# Reshaping a minibinder for a Streptomyces acyl carrier protein

The starting design is a 93-residue helical minibinder that rests its second and third helices against the target, an acyl carrier protein from Streptomyces. Every structure and outcome here is a computed prediction, unverified by experiment.

Target sequence: MPHYRAKEDHREMQPMSDCYEALAYQLTHSFSIPRKKITPSATLDDVGLDSLGVVELFLSLQEIWGIPLDEGQVTPSLTIAQTATLIEKQLTAARGDTAP

Starting binder: SPEETARRIAQLERYVVLLEDIEAGAEELVARDPGSAERRRLLRTVRTVKRGTKKKLRLAQRGELSESGRKQVVNAVNRLIRVFERLVREALQ

Predicted starting complex, target first:
Amino acid sequence: MPHYRAKEDHREMQPMSDCYEALAYQLTHSFSIPRKKITPSATLDDVGLDSLGVVELFLSLQEIWGIPLDEGQVTPSLTIAQTATLIEKQLTAARGDTAP
Amino acid sequence: SPEETARRIAQLERYVVLLEDIEAGAEELVARDPGSAERRRLLRTVRTVKRGTKKKLRLAQRGELSESGRKQVVNAVNRLIRVFERLVREALQ
């Protein structure tokens, strides 16, 4: 029964909707941001990330996903939802197709 | 505490010096292969981390740097070093 490993893992995530949840998970666990501050409309700045934090976030996600991620389009003024959308675009581009 | 503040300042000052060295190395990597998007991204990332680290250093000098802010620098620099070292190794092959 490997389909659940006590916590969310990459095998049980829906690719498109799960990018937001993967991002929220990293913000809470790697950046110690209280979960209640993490909403789709909150900016990265609102939750305490500056440009340094954005770099750290993207480097960490790159290691998890095994895909190069470029933070050059991301500023702390983007919302968490907008950031998730940009990451989804980069993941889709890296695979060379779009899952239906 | 004054001792913890002094340690945070010293640590961040050392990181700024290190980041200047990494920046010089990244500039050389880009100069030797200007078409490499990955090397250009590394250089941009190093510069962003250096600016952010200097900002945290100013906060530390005012006694305003949190442990979370210090950890952000440490984690970002450690990850950045891994990327830099990999690209240096690839350039030497």
């Amino acid at each position: 029964m490997p389909h659940y490993r006590a916590k969310e893992d990459h095998r049980e995530m829906q690719p498109m909707s799960d990018c937001y949840e993967a991002l929220a998970y990293q913000l809470t666990h790697s950046f110690s941001i209280p979960r209640k501050k993490i909403t789709p409309s909150a900016t990265l700045d609102d939750v305490g990330l500056d440009s340094l934090g954005v770099v750290e976030l993207f480097l960490s996600l790159q290691e998890i996903w095994g895909i190069p991620l470029d933070e050059g389009q991301v500023t702390p003024s983007l919302t968490i939802a907008q950031t998730a959308t940009l990451i989804e675009k980069q993941l889709t581009a890296a695979r060379g197709d779009t899952a239906p | 505490s004054p001792e913890e503040t002094a340690r945070r300042i010293a640590q961040l000052e050392r990181y700024v010096v290190l980041l200047e060295d990494i920046e010089a190395g990244a500039e050389e990597l880009v100069a030797r292969d200007p078409g490499s998007a990955e090397r250009r991204r590394l250089l941009r990332t190093v510069r962003t981390v250096k600016r952010g680290t200097k900002k945290k250093l100013r906060l530390a000098q005012r006694g305003e740097l949190s442990e979370s802010g210090r950890k952000q620098v440490v984690n970002a620099v450690n990850r950045l070093i891994r990327v830099f070292e990999r690209l240096v190794r690839e350039a030497l092959q």

The binder's T48, V49, V73 and A76 cover a hydrophobic patch formed by target L52 and V55. Around it, binder R44 forms a salt bridge with target D70, K56 with target D50, and both R79 and R82 with target E63. This design is the first baseline, and each round is compared with the best design so far.

## Round 1: R41→P/N78→D

Binder R41, in helix 2, lies against target D70, while N78, in helix 3, has no stable partner. What is this pair likely to do to binding?

Prediction: Likely nothing, so the baseline stays. Neither new residue holds a contact, suggesting that the arginine's touch is dispensable.

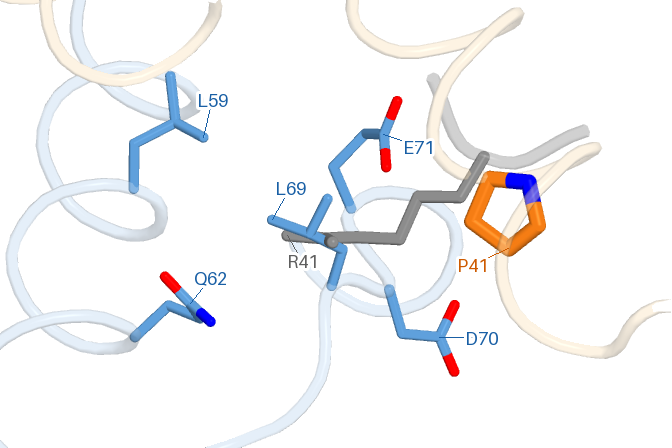
R41→P near target D70 and E71, with the old side chain gray, the new one orange and target residues blue. The close-ups each come from a single predicted structure, whose polar contacts are dashed; the description keeps to bonds found in a majority of the models.

## Round 2: T53→V/K56→H/V73→Y/N75→Y

Binder T53, K56 and V73 all touch target L52, T53 only lightly. K56 also pairs with target D50, and N75 hydrogen-bonds to target E56. Does this variant outperform the baseline?

Prediction: No, it falls far short, with no reliable placement on the target. Lost polar contacts and crowding by the tyrosines are both plausible causes.

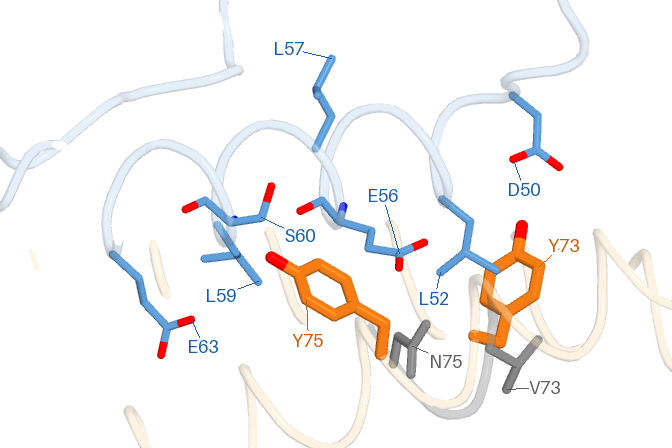
N75→Y/V73→Y, overlaid on the earlier pose near target L52 and E56.

## Round 3: R79→F/R82→T

Both helix 3 arginines pair with target E63, and R79 also lies across target L59 and S60. Is the variant better, worse or the same?

Prediction: Much worse. The model cannot dock it convincingly, perhaps because neither replacement offers the glutamate a positive charge.

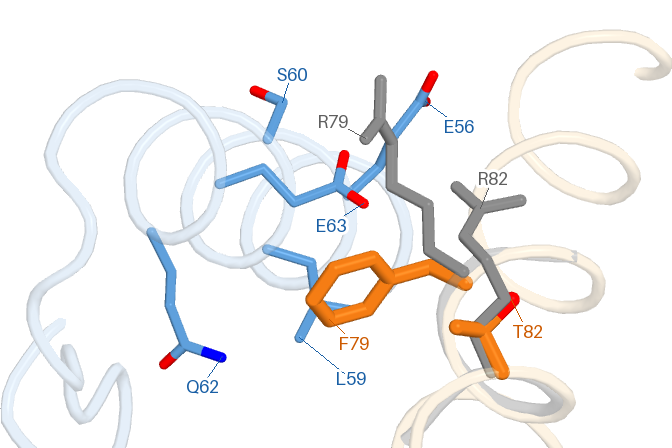
R79→F/R82→T, overlaid on the earlier pose near target L59 and E63.

## Round 4: R41→P/G69→K/Q72→R/V83→T

Binder R41 touches target D70. In helix 3, G69 has no partner, Q72 grazes target G48, L49, L52 and E56, and V83 brushes target L59. Stronger binder, weaker binder or no change?

Prediction: Stronger binder, and all four substitutions enter the baseline. R72 forms a salt bridge with target E56, packs against target F31 and hydrogen-bonds to the backbone of target S30. T83 hydrogen-bonds to target Q62, P41 touches target D70, and K69 stays free. Binder R44 also gains a bridge to target E71. The long, charged R72 looks well suited to its spot, though its contribution is not isolated.

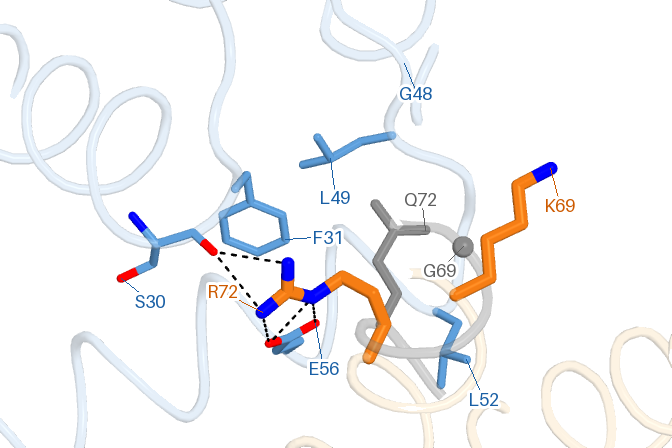
Q72→R/G69→K near target S30, F31 and E56.

## Round 5: G52→Y/K56→R/N75→A/R82→K

Binder G52, in helix 2, skims target L52. K56, N75 and R82 make polar contacts with target D50, E56 and E63, respectively. How is binding likely to respond?

Prediction: It likely drops sharply. Y52 packs against target L52 and K82 keeps its salt bridge, but R56 and A75 lose their polar partners. The added packing may be too little compensation.

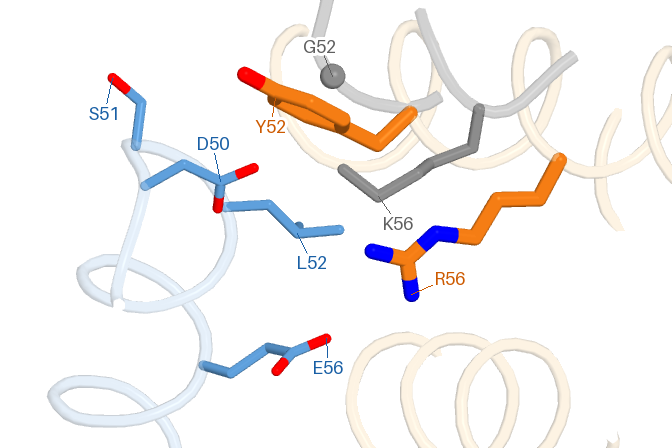
G52→Y/K56→R near target D50 and L52.

## Round 6: T48→D/R82→A

Binder T48 sits against target S51 and V55, and R82 pairs with target E63. Does this version beat the baseline?

Prediction: No, it underperforms. Both positions lose contact, and binder R44 lets go of target E71. Aspartate is probably a poor neighbor for valine on an acidic surface, though the missing arginine could matter too.

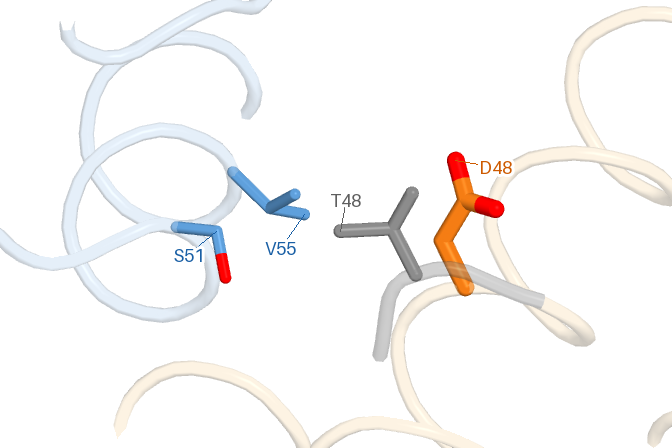
T48→D near target S51 and V55.

## Round 7: E38→Y/T45→R

In helix 2, binder E38 touches target P68, while T45 contacts target V55 and L59 and hydrogen-bonds to target E71. Better, worse or the same?

Prediction: About the same, so neither is kept. Y38 still touches target P68. R45 retains the packing, bridges to target E71 and hydrogen-bonds to target Q62 and the L69 backbone. The contacts do not explain why this brings no gain.

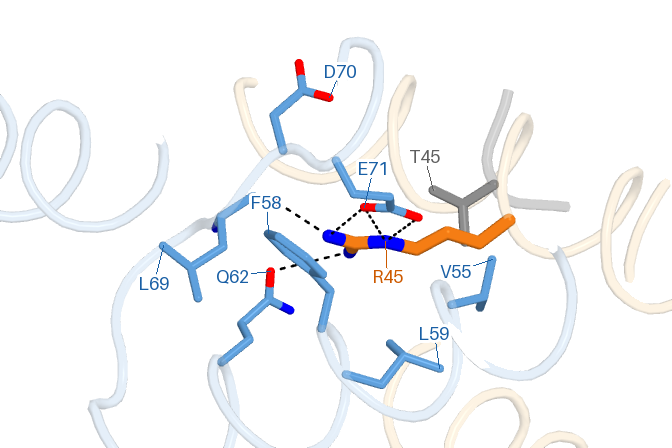
T45→R among target V55, L59, Q62, L69 and E71.

## Round 8: R44→T/G52→Q/L80→A/R82→E

Binder R44 pairs with target D70 and E71, and R82 with target E63. G52 and L80 lightly touch target L52 and L59, respectively. Which bin fits: stronger, weaker or unchanged?

Prediction: Far weaker. Q52 packs against target S51 and L52, but T44 only grazes the acidic loop, and A80 and E82 lose contact. Removing positive charge at both sites probably hurts.

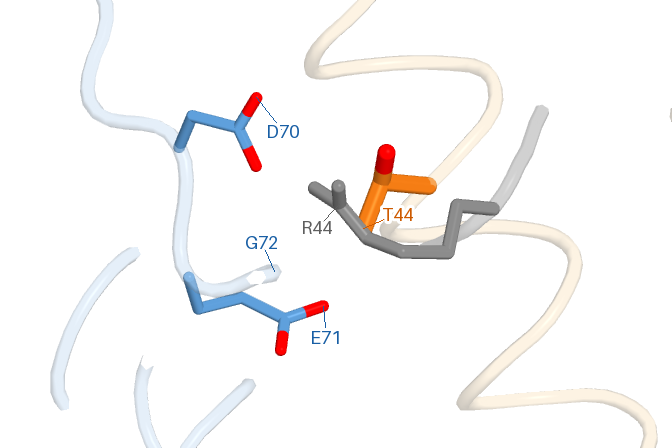
R44→T beside target D70, E71 and G72.

## Round 9: E38→F/G52→A/L80→F/R82→Q

Binder E38 rests on target P68, G52 and L80 brush target L52 and L59, and R82 bridges to target E63. What should this set do to binding?

Prediction: Likely diminish it greatly. F80 packs against target L59 and A52 still grazes target L52, but F38 and Q82 have no partners, and binder R44 loses target E71. Extra hydrophobic contact apparently cannot offset those losses.

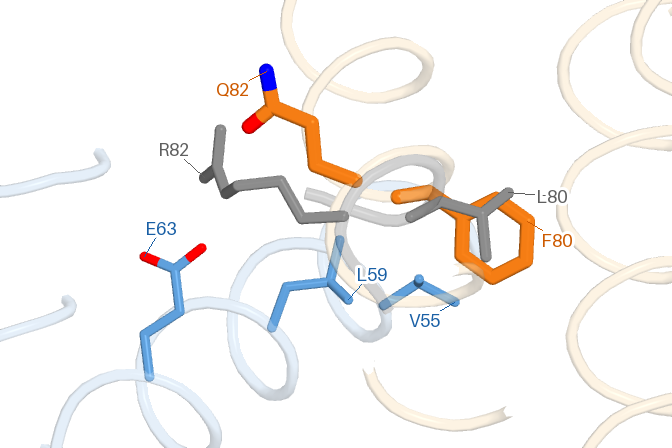
L80→F/R82→Q near target L59 and E63.

## Round 10: R72→K/A76→Y

Binder R72 engages target S30, F31 and E56, and A76 nestles against target L52 and E56. Does the variant outperform the baseline?

Prediction: No, it does far worse, and its position on the target is uncertain. Tyrosine may not fit the alanine's space, and lysine may not reproduce arginine's hydrogen bonds.

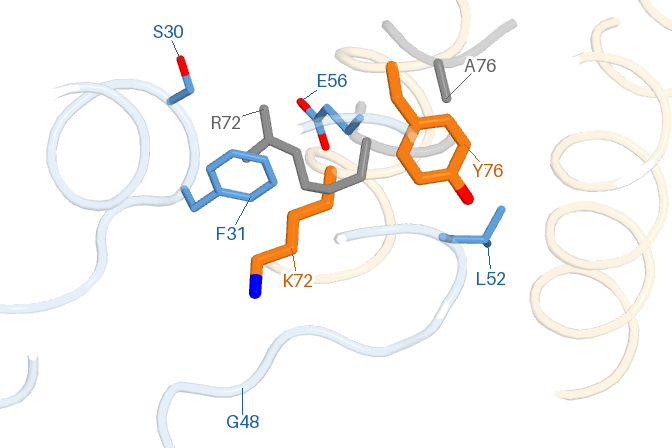
A76→Y/R72→K near target F31, L52 and E56.

## Round 11: A37→Q/T45→M

Binder A37 sits in a loop without a stable partner. T45 touches target V55 and L59 and hydrogen-bonds to target E71. Is this pair better, worse or the same?

Prediction: Better, and both join the baseline. M45 gives up the hydrogen bond but reaches target V55, F58, L59 and L69, while Q37 just brushes target L69. A flexible, uncharged side chain plausibly suits this hydrophobic patch better than threonine or arginine, though methionine is not tested alone.

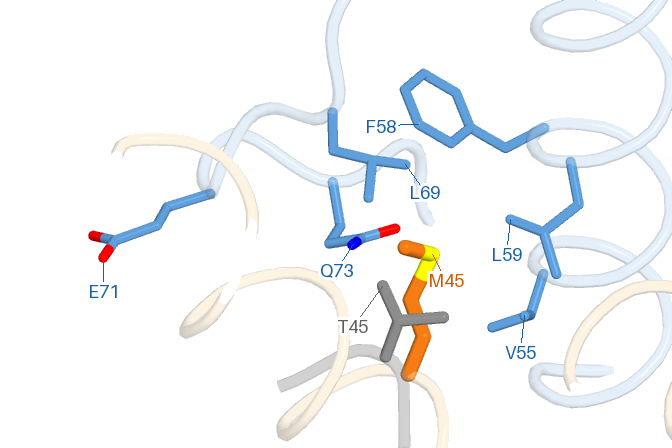
T45→M among target V55, F58, L59 and L69.

## Round 12: V17→E/A26→V

Both binder residues are in helix 1, out of contact with the target. Stronger, weaker or no change?

Prediction: No real change, and the baseline stands. The replacements make no contact either, which likely explains it.

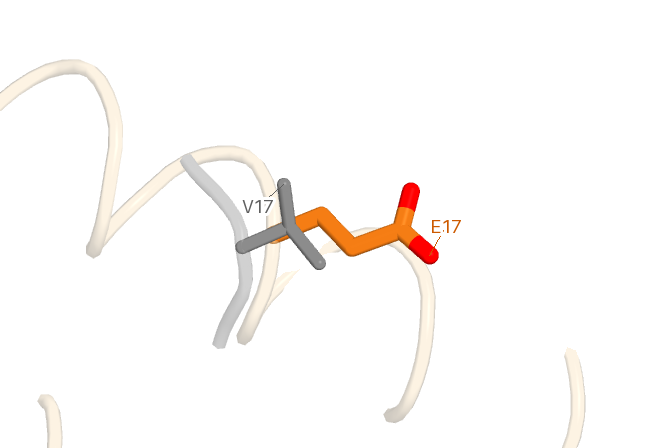
V17→E, with no target residue close enough to draw.

## Round 13: L42→W/N75→K/R79→F/R86→F

Binder L42 and R86 graze target L69, with R86 also near target Q62. N75 touches target E56, and R79 contacts target L59, S60 and E63. What is the likely effect on binding?

Prediction: A large loss, with no dependable docking. R79→F also features in round 3, making it a suspect, but the other new aromatics could interfere too.

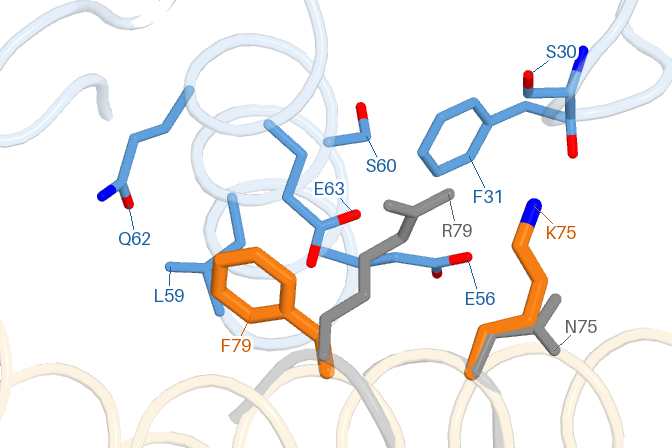
R79→F/N75→K, overlaid on the earlier pose near target E56, L59 and E63.

## Round 14: V49→T/L80→I

Binder V49 packs against target L52 and V55, and L80 now rests on target L59. Does this pair outdo the baseline?

Prediction: Yes, and both are carried forward. T49 keeps only target L52, and I80 stays on target L59. Elsewhere, binder R44 regains its bridge to target D70, and V73 settles against target L52. A subtle improvement in fit is possible, but the contacts give no clear cause.

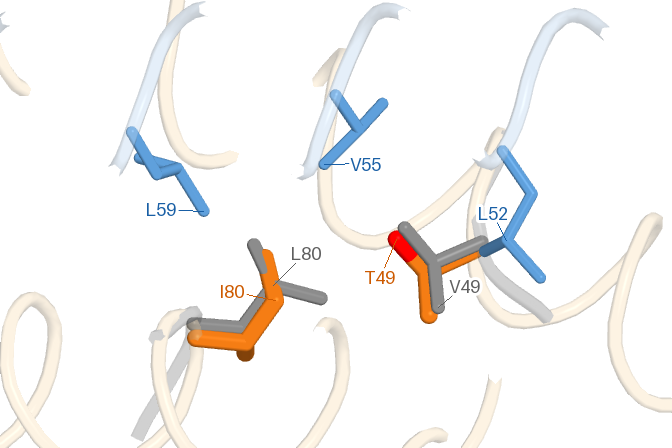
V49→T/L80→I near target L52, V55 and L59.

## Round 15: T49→I/I80→Y

Binder T49 touches target L52, and I80 touches target L59. Better, worse or the same?

Prediction: Much worse, with no convincing bound arrangement. Both replacements are larger and may overfill the interface.

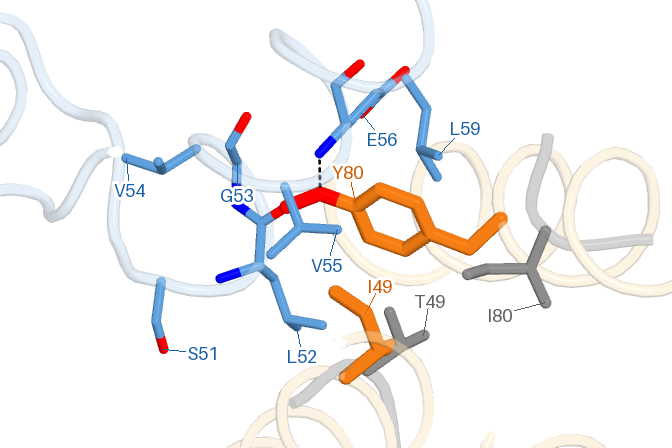
I80→Y/T49→I near target L52, V55 and L59.

## Round 16: T49→V/R72→Q/V73→S/A76→K

Binder T49, V73 and A76 surround target L52, while R72 holds target S30, F31 and E56. Where does this variant belong: stronger, weaker or unchanged?

Prediction: Far weaker, and the model cannot place it reliably. V49 and Q72 both occur in the starting design, so suspicion falls mainly on the polar serine and long, charged lysine beside the target's leucine.

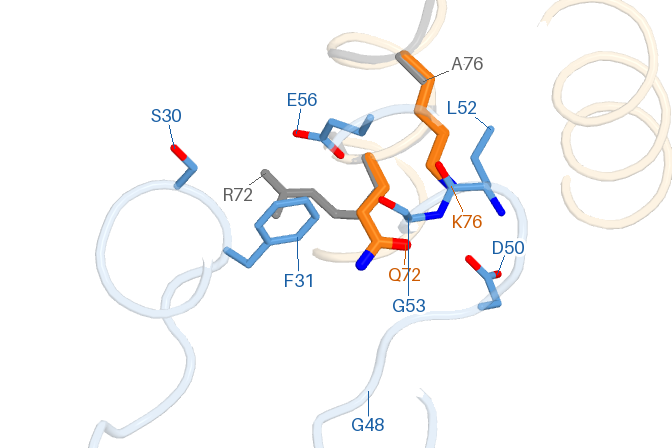
R72→Q/A76→K, overlaid on the earlier pose near target F31, L52 and E56.

## The final design

The best design comes from round 14 and carries A37→Q/R41→P/T45→M/V49→T/G69→K/Q72→R/L80→I/V83→T. It is predicted to bind far better than the start, with a confidently modelled interface.

Final binder: SPEETARRIAQLERYVVLLEDIEAGAEELVARDPGSQERRPLLRMVRTTKRGTKKKLRLAQRGELSESKRKRVVNAVNRIIRTFERLVREALQ

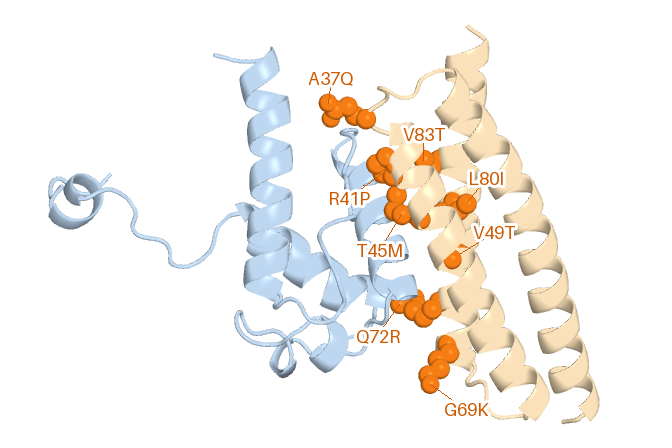
The final complex, with the target pale blue, the binder pale orange and changed side chains as orange spheres.

## What this target wants

The predictions favor a closely fitted hydrophobic center. Compact side chains at binder positions 48, 49, 73 and 76 cover target S51, L52 and V55. Flexible M45 spans target V55 and L59, with I80 and T83 also against that leucine.

Around the center, they favor positive charges facing the target's acids: binder R44 for D70 and E71, K56 for D50, R72 for E56, and R79 and R82 for E63. Binder N75 adds a hydrogen bond to target E56.

They disfavor aromatics at binder positions 73, 76, 79 and 80, aspartate at 48, lysine at 76, and replacing G52 or R82. Because substitutions always come in groups, these are patterns rather than verdicts on single residues.